Mutating an antibody Fv against an archaeal lamin tail domain protein

The target is a lamin tail domain-containing protein from a Candidatus Bathyarchaeota archaeon.

Target sequence: MTMNSYRINNPTNVTLNLMNPGSVAVALIAYHVKDSSGDQYANGNWSGPSIAPGAAISINIVIDGTAFTFHAGMYYTVEIVTLHRYFTFTIP

Starting Fv, numbered sequentially along each chain: VH: QVQLQQWGAGLLKPSETLSLTCGVYGESINRHHWSWVRQPPGKRLEWIGEISLFGTTFYHPSLKSRVTISLDMSKNQFSLNLTSVTAADTAVYFCAREFPGNYKPPDPWGQGTLVTVSS VL: DIQMTQSPSFVSASVGDRVTITCRASQGDVQGVAWYQQKPGKAPKLVIYAADKLQSGVPSRFSGSGSGTEFTLTISSLQPEDFATYYCQHHYNTLSFGQGTKLEIK

Predicted structure:
């Protein structure tokens, strides 16, 4: 799974455009976010979408802003959890 | 250069808990994913499970009820616990470094630990 | 789970021979395979990754190819140190390994 683009919508919301280049549908079930200092946010009860083979979708990564917030020019690591594995992306 | 060294008890009785530790040298454990793989005598390598830099775990379905992989950030180590062992768990156990989100396979590996479960 | 099947299970060959080992994945559209060399009592050593990329420090007589469900490891001119067991490996839901190909001296 790959990230084509991202957009910081506000300090607690980022849109990721994800693509499934594989041959099997991927169901997303959780996301975790870490800033450059190592502070973390987790959404383990997320009702995420399924991505069909060869398809792209947009998802919103929402955090509560307690540990950190999204800023342009700052680095973040996002883990997308599926039923079978996890995928990791960096912002930018 | 990253190096992995592993240790733990190599001889167990049935129903005991297998406990192995892998020390990571040359990088911080929170930079990569980490896995355990085993090889029964004369058989293929078998993936046991993995743990992400976020602490998220995935285990082989046949072992999921018995296996725990953990990180210890303060010691720069990760561990394997496998409960209720039987003779079928006799194998050489390896730890390995995994790379998040890319096609690079596990590298490097630990030296291996032979674990024998007596009958 | 993707099952990886290697052929042949055994190769008997002489120093200087060309050897080809094949690995087949049970599911189509499998991207990238790694090849490992393992000697008795040692951890597996990475030889090829991403189907065709040579790992640093591995001799150029090793090469890999393939895509989809079929992959090959080729050793163009066997050396005495090349006699070992070779495993293909893929990461999909799990790390899946082939059953191994033992390369023995003739």
């Amino acid at each position: 799974m790959t990230m084509n683009s991202y957009r910081i919508n506000n300090p607690t919301n980022v849109t990721l455009n994800l693509m499934n280049p594989g041959s099997v549908a991927v169901a997303l079930i959780a996301y975790h976010v870490k800033d450059s200092s190592g502070d973390q946010y987790a959404n383990g009860n997320w009702s995420g979408p399924s991505i069909a083979p060869g398809a792209a979708i947009s998802i919103n990564i929402v955090i509560d802003g307690t540990a950190f917030t999204f800023h342009a020019g700052m680095y973040y690591t996002v883990e997308i959890v599926t039923l079978h594995r996890y995928f990791t992306f960096t912002i930018p | 250069q990253v190096q992995l060294q592993q240790w733990g008890a190599g001889l167990l009785k049935p129903s005991e808990t297998l406990s192995l530790t892998c020390g990571v040298y040359g990088e911080s454990i929170n930079r990569h994913h980490w896995s355990w793989v085993r090889q029964p005598p004369g058989k293929r390598l078998e993936w046991i499970g993995e743990i992400s830099l976020f602490g998220t775990t995935f285990y082989h379905p046949s072992l999921k009820s018995r296996v725990t992989i953990s990180l210890d950030m303060s010691k720069n180590q990760f561990s394997l616990n496998l409960t209720s062992v039987t003779a079928a768990d006799t194998a050489v156990y390896f730890c390995a470094r995994e790379f998040p989100g890319n096609y690079k396979p596990p590298d490097p590996w630990g030296q291996g630990t032979l674990v024998t479960v007596s009958s | 789970d993707i099952q990886m099947t290697q052929s042949p299970s055994f190769v008997s060959a002489s120093v200087g021979d060309r050897v080809t080992i094949t690995c087949r994945a049970s599911q189509g559209d499998v991207q990238g395979v790694a090849w490992y060399q393992q000697k008795p009592g040692k951890a597996p050593k990475l030889v090829i990754y991403a189907a065709d990329k040579l790992q640093s420090g591995v001799p150029s007589r090793f090469s890999g190819s393939g895509s989809g469900t079929e992959f090959t490891l080729t050793i163009s001119s066997l050396q005495p140190e090349d006699f070992a067991t070779y495993y293909c490996q893929h990461h999909y839901n799990t790390l899946s390994f082939g059953q191994g190909t033992k390369l023995e001296i003739k």

All structures and effects on binding come from computation, not from experiment.

1. Heavy Leu53, in CDR-H2, only grazes the target's Lys34 and Thr88. What does L53P do to predicted binding? Result: It impairs it severely, and the starting Fv remains the working design. No reliable pose emerges, so there are no new contacts to read. Proline restricts the backbone and may distort a loop whose neighbouring residues bind the target.

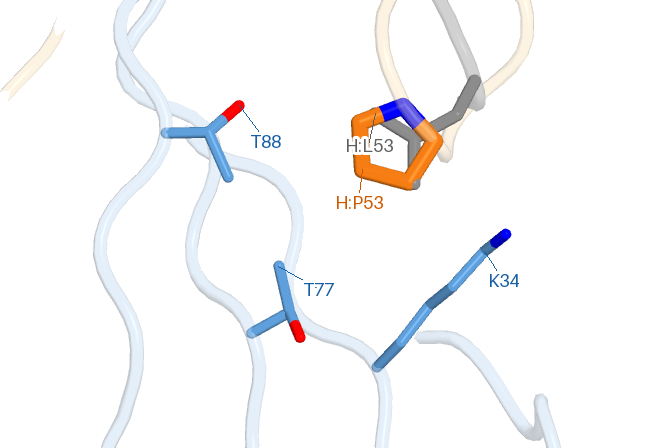
Heavy L53P near target Lys34, Thr77 and Thr88, with the old side chain gray, the new one orange and the target's residues blue. The close-ups each come from a single predicted structure, whose polar contacts are dashed; the description keeps to bonds found in a majority of the models.

2. Light Asn93, in CDR-L3, rests against the target's His84. Does the N93L variant gain or lose predicted affinity compared with the working design? Result: It gains, and N93L is carried forward. Leucine packs against target Val24, Val26 and Phe87, a hydrophobic patch that probably suits it better than a polar amide. The pose also adjusts, adding hydrogen bonds such as one from light Tyr92 to the target's Met1 backbone, while heavy Glu50 loses its bond to target Tyr86.

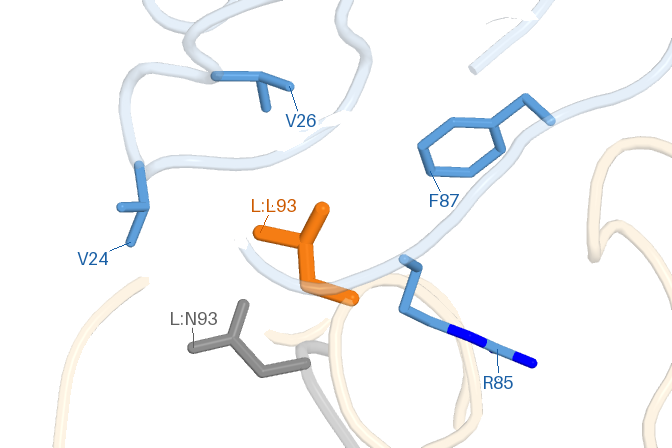
Light N93L with target Val24, Val26, Arg85 and Phe87, the old binder overlaid on the new pose.

3. Light Tyr92 lies against the target's Met1, Pro21, Gly22 and Phe87, and hydrogen-bonds to Asn20 and the Met1 backbone. Its own backbone bonds to target Arg85. Which way does modelled binding move with Y92N? Result: Downward, so tyrosine stays. Asparagine merely brushes Arg85, and heavy Glu98 loses its salt bridge to that residue. The small amide probably cannot fill the space the ring occupied.

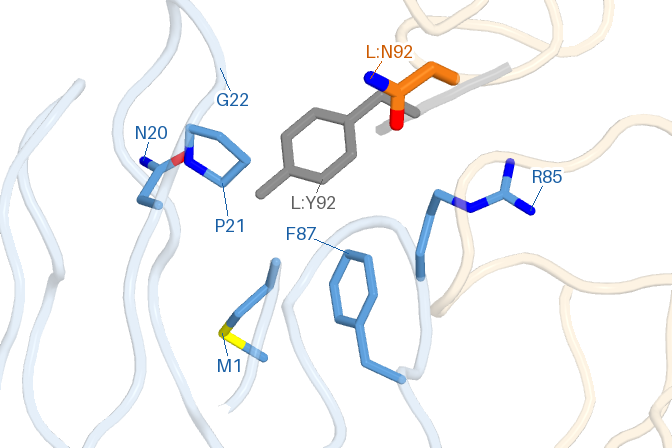
Light Y92N with target Met1, Asn20, Pro21, Gly22, Arg85 and Phe87.

4. Heavy Thr56, in CDR-H2, hydrogen-bonds to the target's Glu79 and packs against Tyr86. Can T56I be made without a predicted loss of binding? Result: No, binding likely drops, and the mutation is discarded. Isoleucine touches target His32 and Tyr86 but has no hydroxyl to offer Glu79. The added packing apparently does not repay the lost bond.

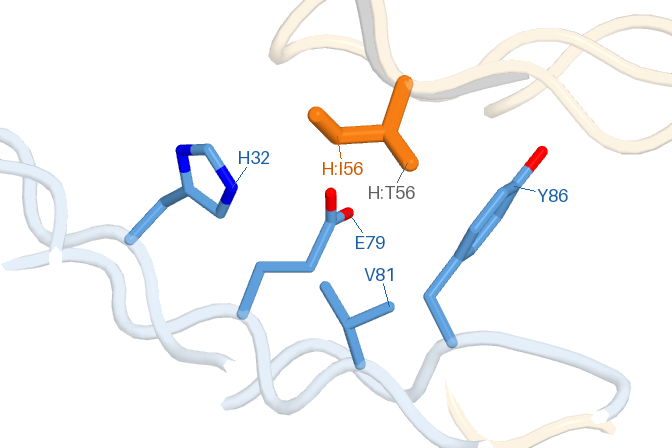
Heavy T56I with target His32, Glu79, Val81 and Tyr86.

5. Light Leu95, in CDR-L3, packs against the target's Arg85. Does the L95I variant gain or lose predicted affinity? Result: It gains, and L95I joins the working design. Isoleucine keeps the same partner, while heavy Gly101 forms a backbone-to-backbone hydrogen bond with target Thr88. Branching closer to the backbone may settle the neighbouring loops, though the local contact does not explain the gain.

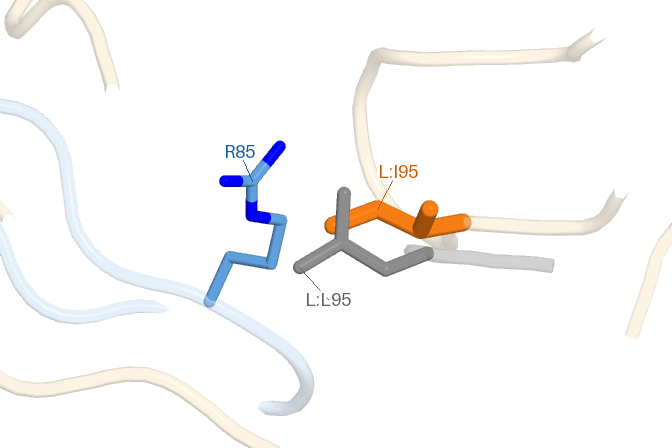
Light L95I beside target Arg85.

6. Heavy Glu50, in CDR-H2, forms a salt bridge with the target's Arg85 and touches Tyr86. What does E50P do to computed binding? Result: It impairs it, so glutamate stays. Proline still touches Tyr86 but cannot pair with the arginine, the likeliest cause of the drop. Heavy Phe58 also loses contact with target Val81 and Leu83, and heavy Gly101 loses its bond to Thr88.

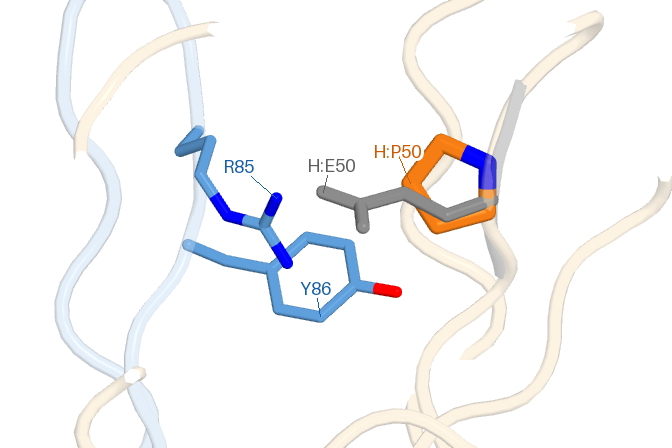
Heavy E50P with target Arg85 and Tyr86.

7. Light Leu93 sits against the target's Val26 and Phe87. Compared with the working design, does L93Y gain or lose predicted affinity? Result: It loses, and leucine is retained. Tyrosine contacts target Gly22, Val24 and Val26 and hydrogen-bonds to Asn20, but leaves Phe87. Light Tyr92 gives up Asn20 and Gly22, which suggests that the larger ring competes with its neighbour.

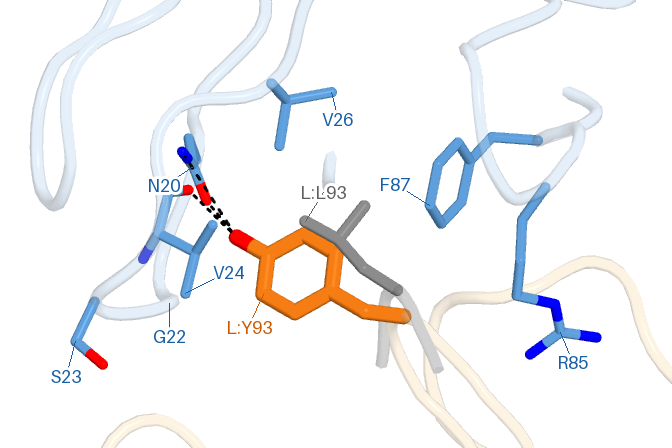
Light L93Y with target Asn20, Gly22, Val24, Val26 and Phe87.

8. Light Asp29, in CDR-L1, touches Ser23 in a target loop. In which direction does D29Q move predicted binding? Result: It stays about level, and the working design is unchanged. Glutamine only skims target Gly22 and Ser23, so neither the charge nor this small contact seems to matter much.

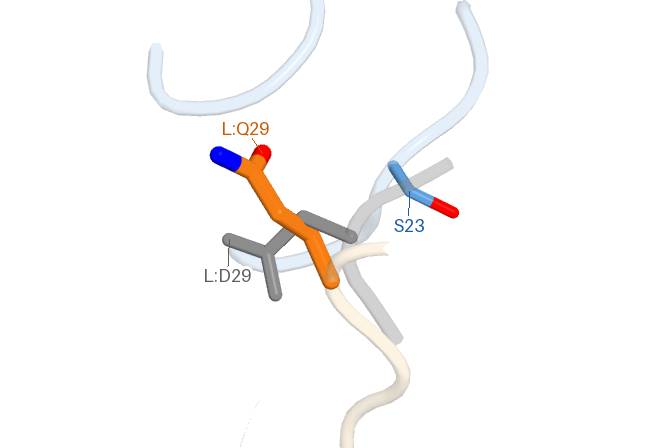
Light D29Q beside target Ser23.

9. Light His91, in CDR-L3, makes only faint contact with the target's Arg85. Can H91Y be made without costing predicted binding? Result: Yes, binding should hold steady, though without a gain the mutation is not kept. Residue 91 now hydrogen-bonds to Arg85 through its backbone, and light Leu93 and Thr94 touch target His84. A backbone bond needs no particular ring, which may explain the tolerance.

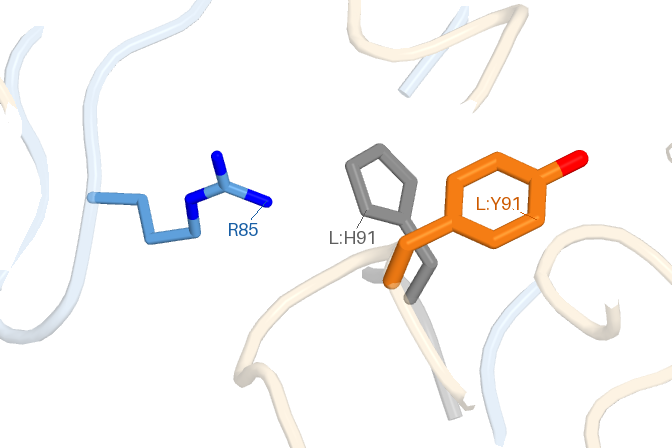
Light H91Y beside target Arg85.

10. Light Leu93 still packs against the target's Val26 and Phe87. Does the L93D variant gain or lose modelled affinity? Result: It loses, and leucine stays. Aspartate makes only glancing contact with target Val26, His84, Arg85 and Phe87. A short, charged side chain probably covers the hydrophobic patch poorly, and it forms no salt bridge with the nearby arginine.

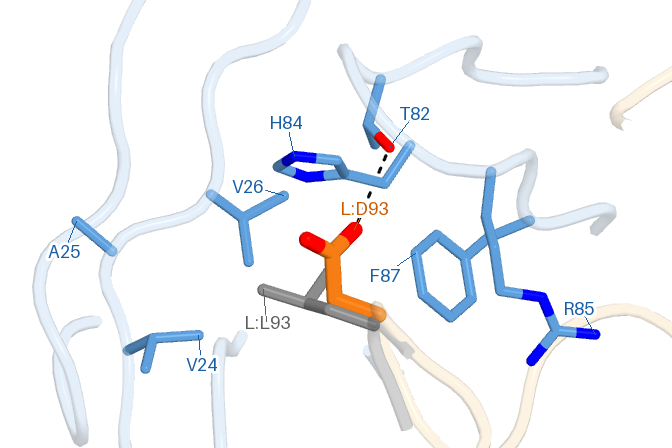
Light L93D with target Val24, Val26, His84, Arg85 and Phe87.

11. Heavy Gly101, in CDR-H3, bonds backbone to backbone with the target's Thr88. What does G101S do to predicted binding? Result: It leaves it essentially unchanged, and glycine is retained. Serine loses that bond but packs against target Phe89, while heavy His33 gains packing against Thr88. These changes may roughly cancel.

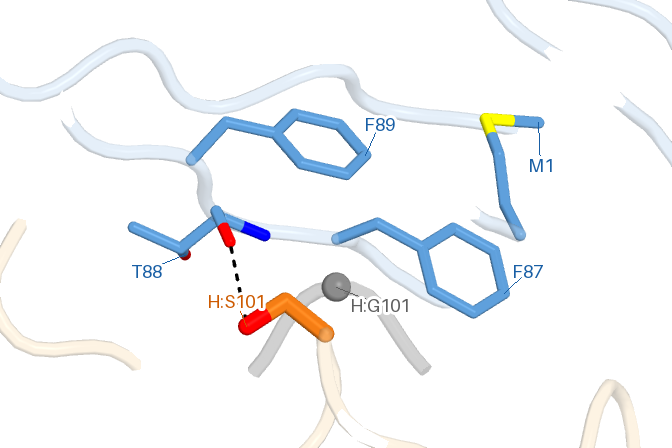
Heavy G101S with target Met1, Phe87, Thr88 and Phe89.

12. Heavy His33, in CDR-H1, packs against the target's Tyr86 and hydrogen-bonds to Thr88. Does H33N gain or lose predicted affinity relative to the working design? Result: It gains, and H33N is carried forward. Asparagine preserves both interactions. Heavy Glu98 now hydrogen-bonds to target Tyr86 and heavy Leu53 packs against Lys34 and Thr77, although heavy Pro100 eases away from Thr88. The smaller side chain may let its neighbours fit more closely.

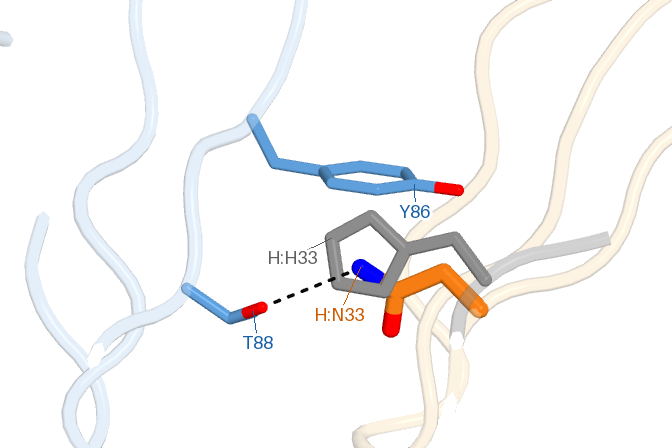
Heavy H33N with target Tyr86 and Thr88.

13. Heavy Pro100, in CDR-H3, now hardly reaches the target's Thr88. Which way does computed binding move with P100E? Result: It stays about flat, so proline remains. Glutamate packs against target Phe89 and Thr90 and hydrogen-bonds to the side chain and backbone of Thr90. Heavy Leu53 and Phe54 lose contact with target Lys34 and Gln40 respectively, perhaps offsetting the new bonds.

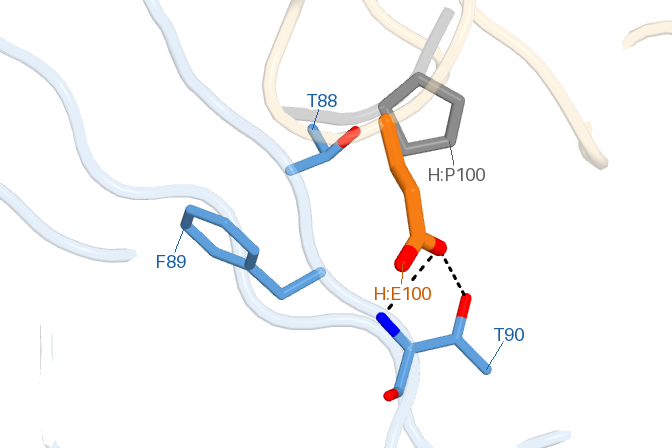
Heavy P100E with target Thr88, Phe89 and Thr90.

14. Light Tyr92 packs against the target's Met1, Pro21, Gly22 and Phe87, with hydrogen bonds to Met1, Asn20 and Arg85. Can Y92F be made without a predicted loss of binding? Result: Yes, binding should hold, but the working design keeps tyrosine. Phenylalanine retains the packing and the backbone bond to Arg85 while losing the bonds to Met1 and Asn20. Together with Y92N, this suggests that the ring matters more than the hydroxyl.

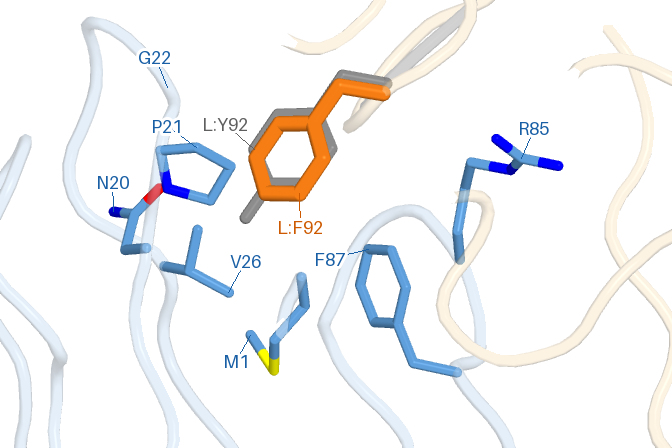
Light Y92F with target Met1, Asn20, Pro21, Gly22, Arg85 and Phe87.

15. Heavy Thr56 still hydrogen-bonds to the target's Glu79 and touches Tyr86. Does the T56M variant gain or lose predicted affinity? Result: It loses heavily, and threonine stays. Methionine packs against target Val81 and Tyr86 but, like isoleucine, drops the Glu79 bond. Heavy Glu98 also loses its bond to Tyr86, so the longer side chain may disturb the surrounding fit as well.

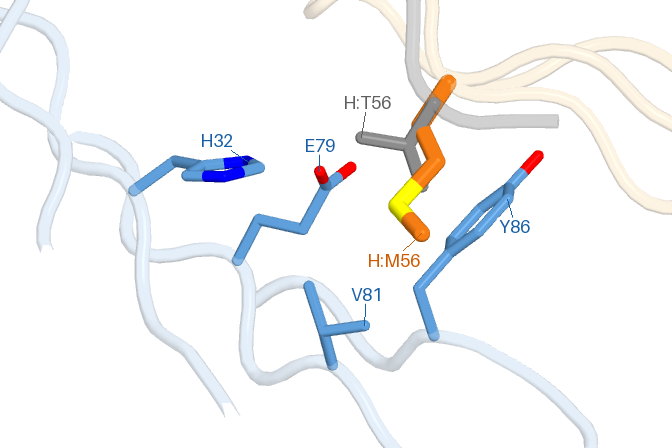
Heavy T56M with target His32, Glu79, Val81 and Tyr86.

The best design combines light N93L/L95I with heavy H33N. It is predicted to bind far better than the starting Fv, and its interface is modelled with confidence.

Final sequence: VH: QVQLQQWGAGLLKPSETLSLTCGVYGESINRHNWSWVRQPPGKRLEWIGEISLFGTTFYHPSLKSRVTISLDMSKNQFSLNLTSVTAADTAVYFCAREFPGNYKPPDPWGQGTLVTVSS VL: DIQMTQSPSFVSASVGDRVTITCRASQGDVQGVAWYQQKPGKAPKLVIYAADKLQSGVPSRFSGSGSGTEFTLTISSLQPEDFATYYCQHHYLTISFGQGTKLEIK

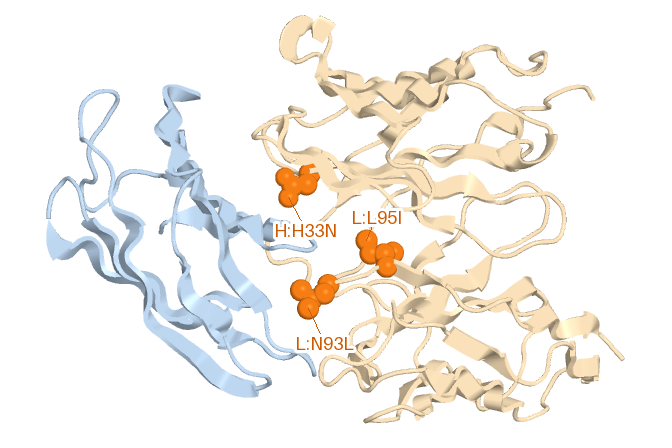
The final complex, with the target pale blue, the binder pale orange and the side chains that differ from the start as orange spheres.

The predictions favor a binder centred on the target's Arg85, Tyr86 and Phe87. Arg85 takes acidic partners, heavy Glu50 and Glu98, with isoleucine preferred to leucine beside it at light 95. A compact asparagine at heavy 33 serves target Tyr86 and Thr88, and a hydroxyl at heavy 56 serves Glu79. Target Val26 and Phe87 favor a medium-sized aliphatic residue at light 93, while the surface around Met1, Pro21 and Gly22 favors an aromatic ring at light 92. Heavy Phe54 and Phe58 also pack broadly against the target, though neither is tested.

The changes to avoid, by these predictions, are proline at heavy 50 or 53, hydrophobic replacements for heavy Thr56, a small polar residue at light 92, and polar, charged or bulky residues at light 93. Light 29 and 91 and heavy 100 and 101 tolerate the mutations tried, but new contacts there bring no predicted gain.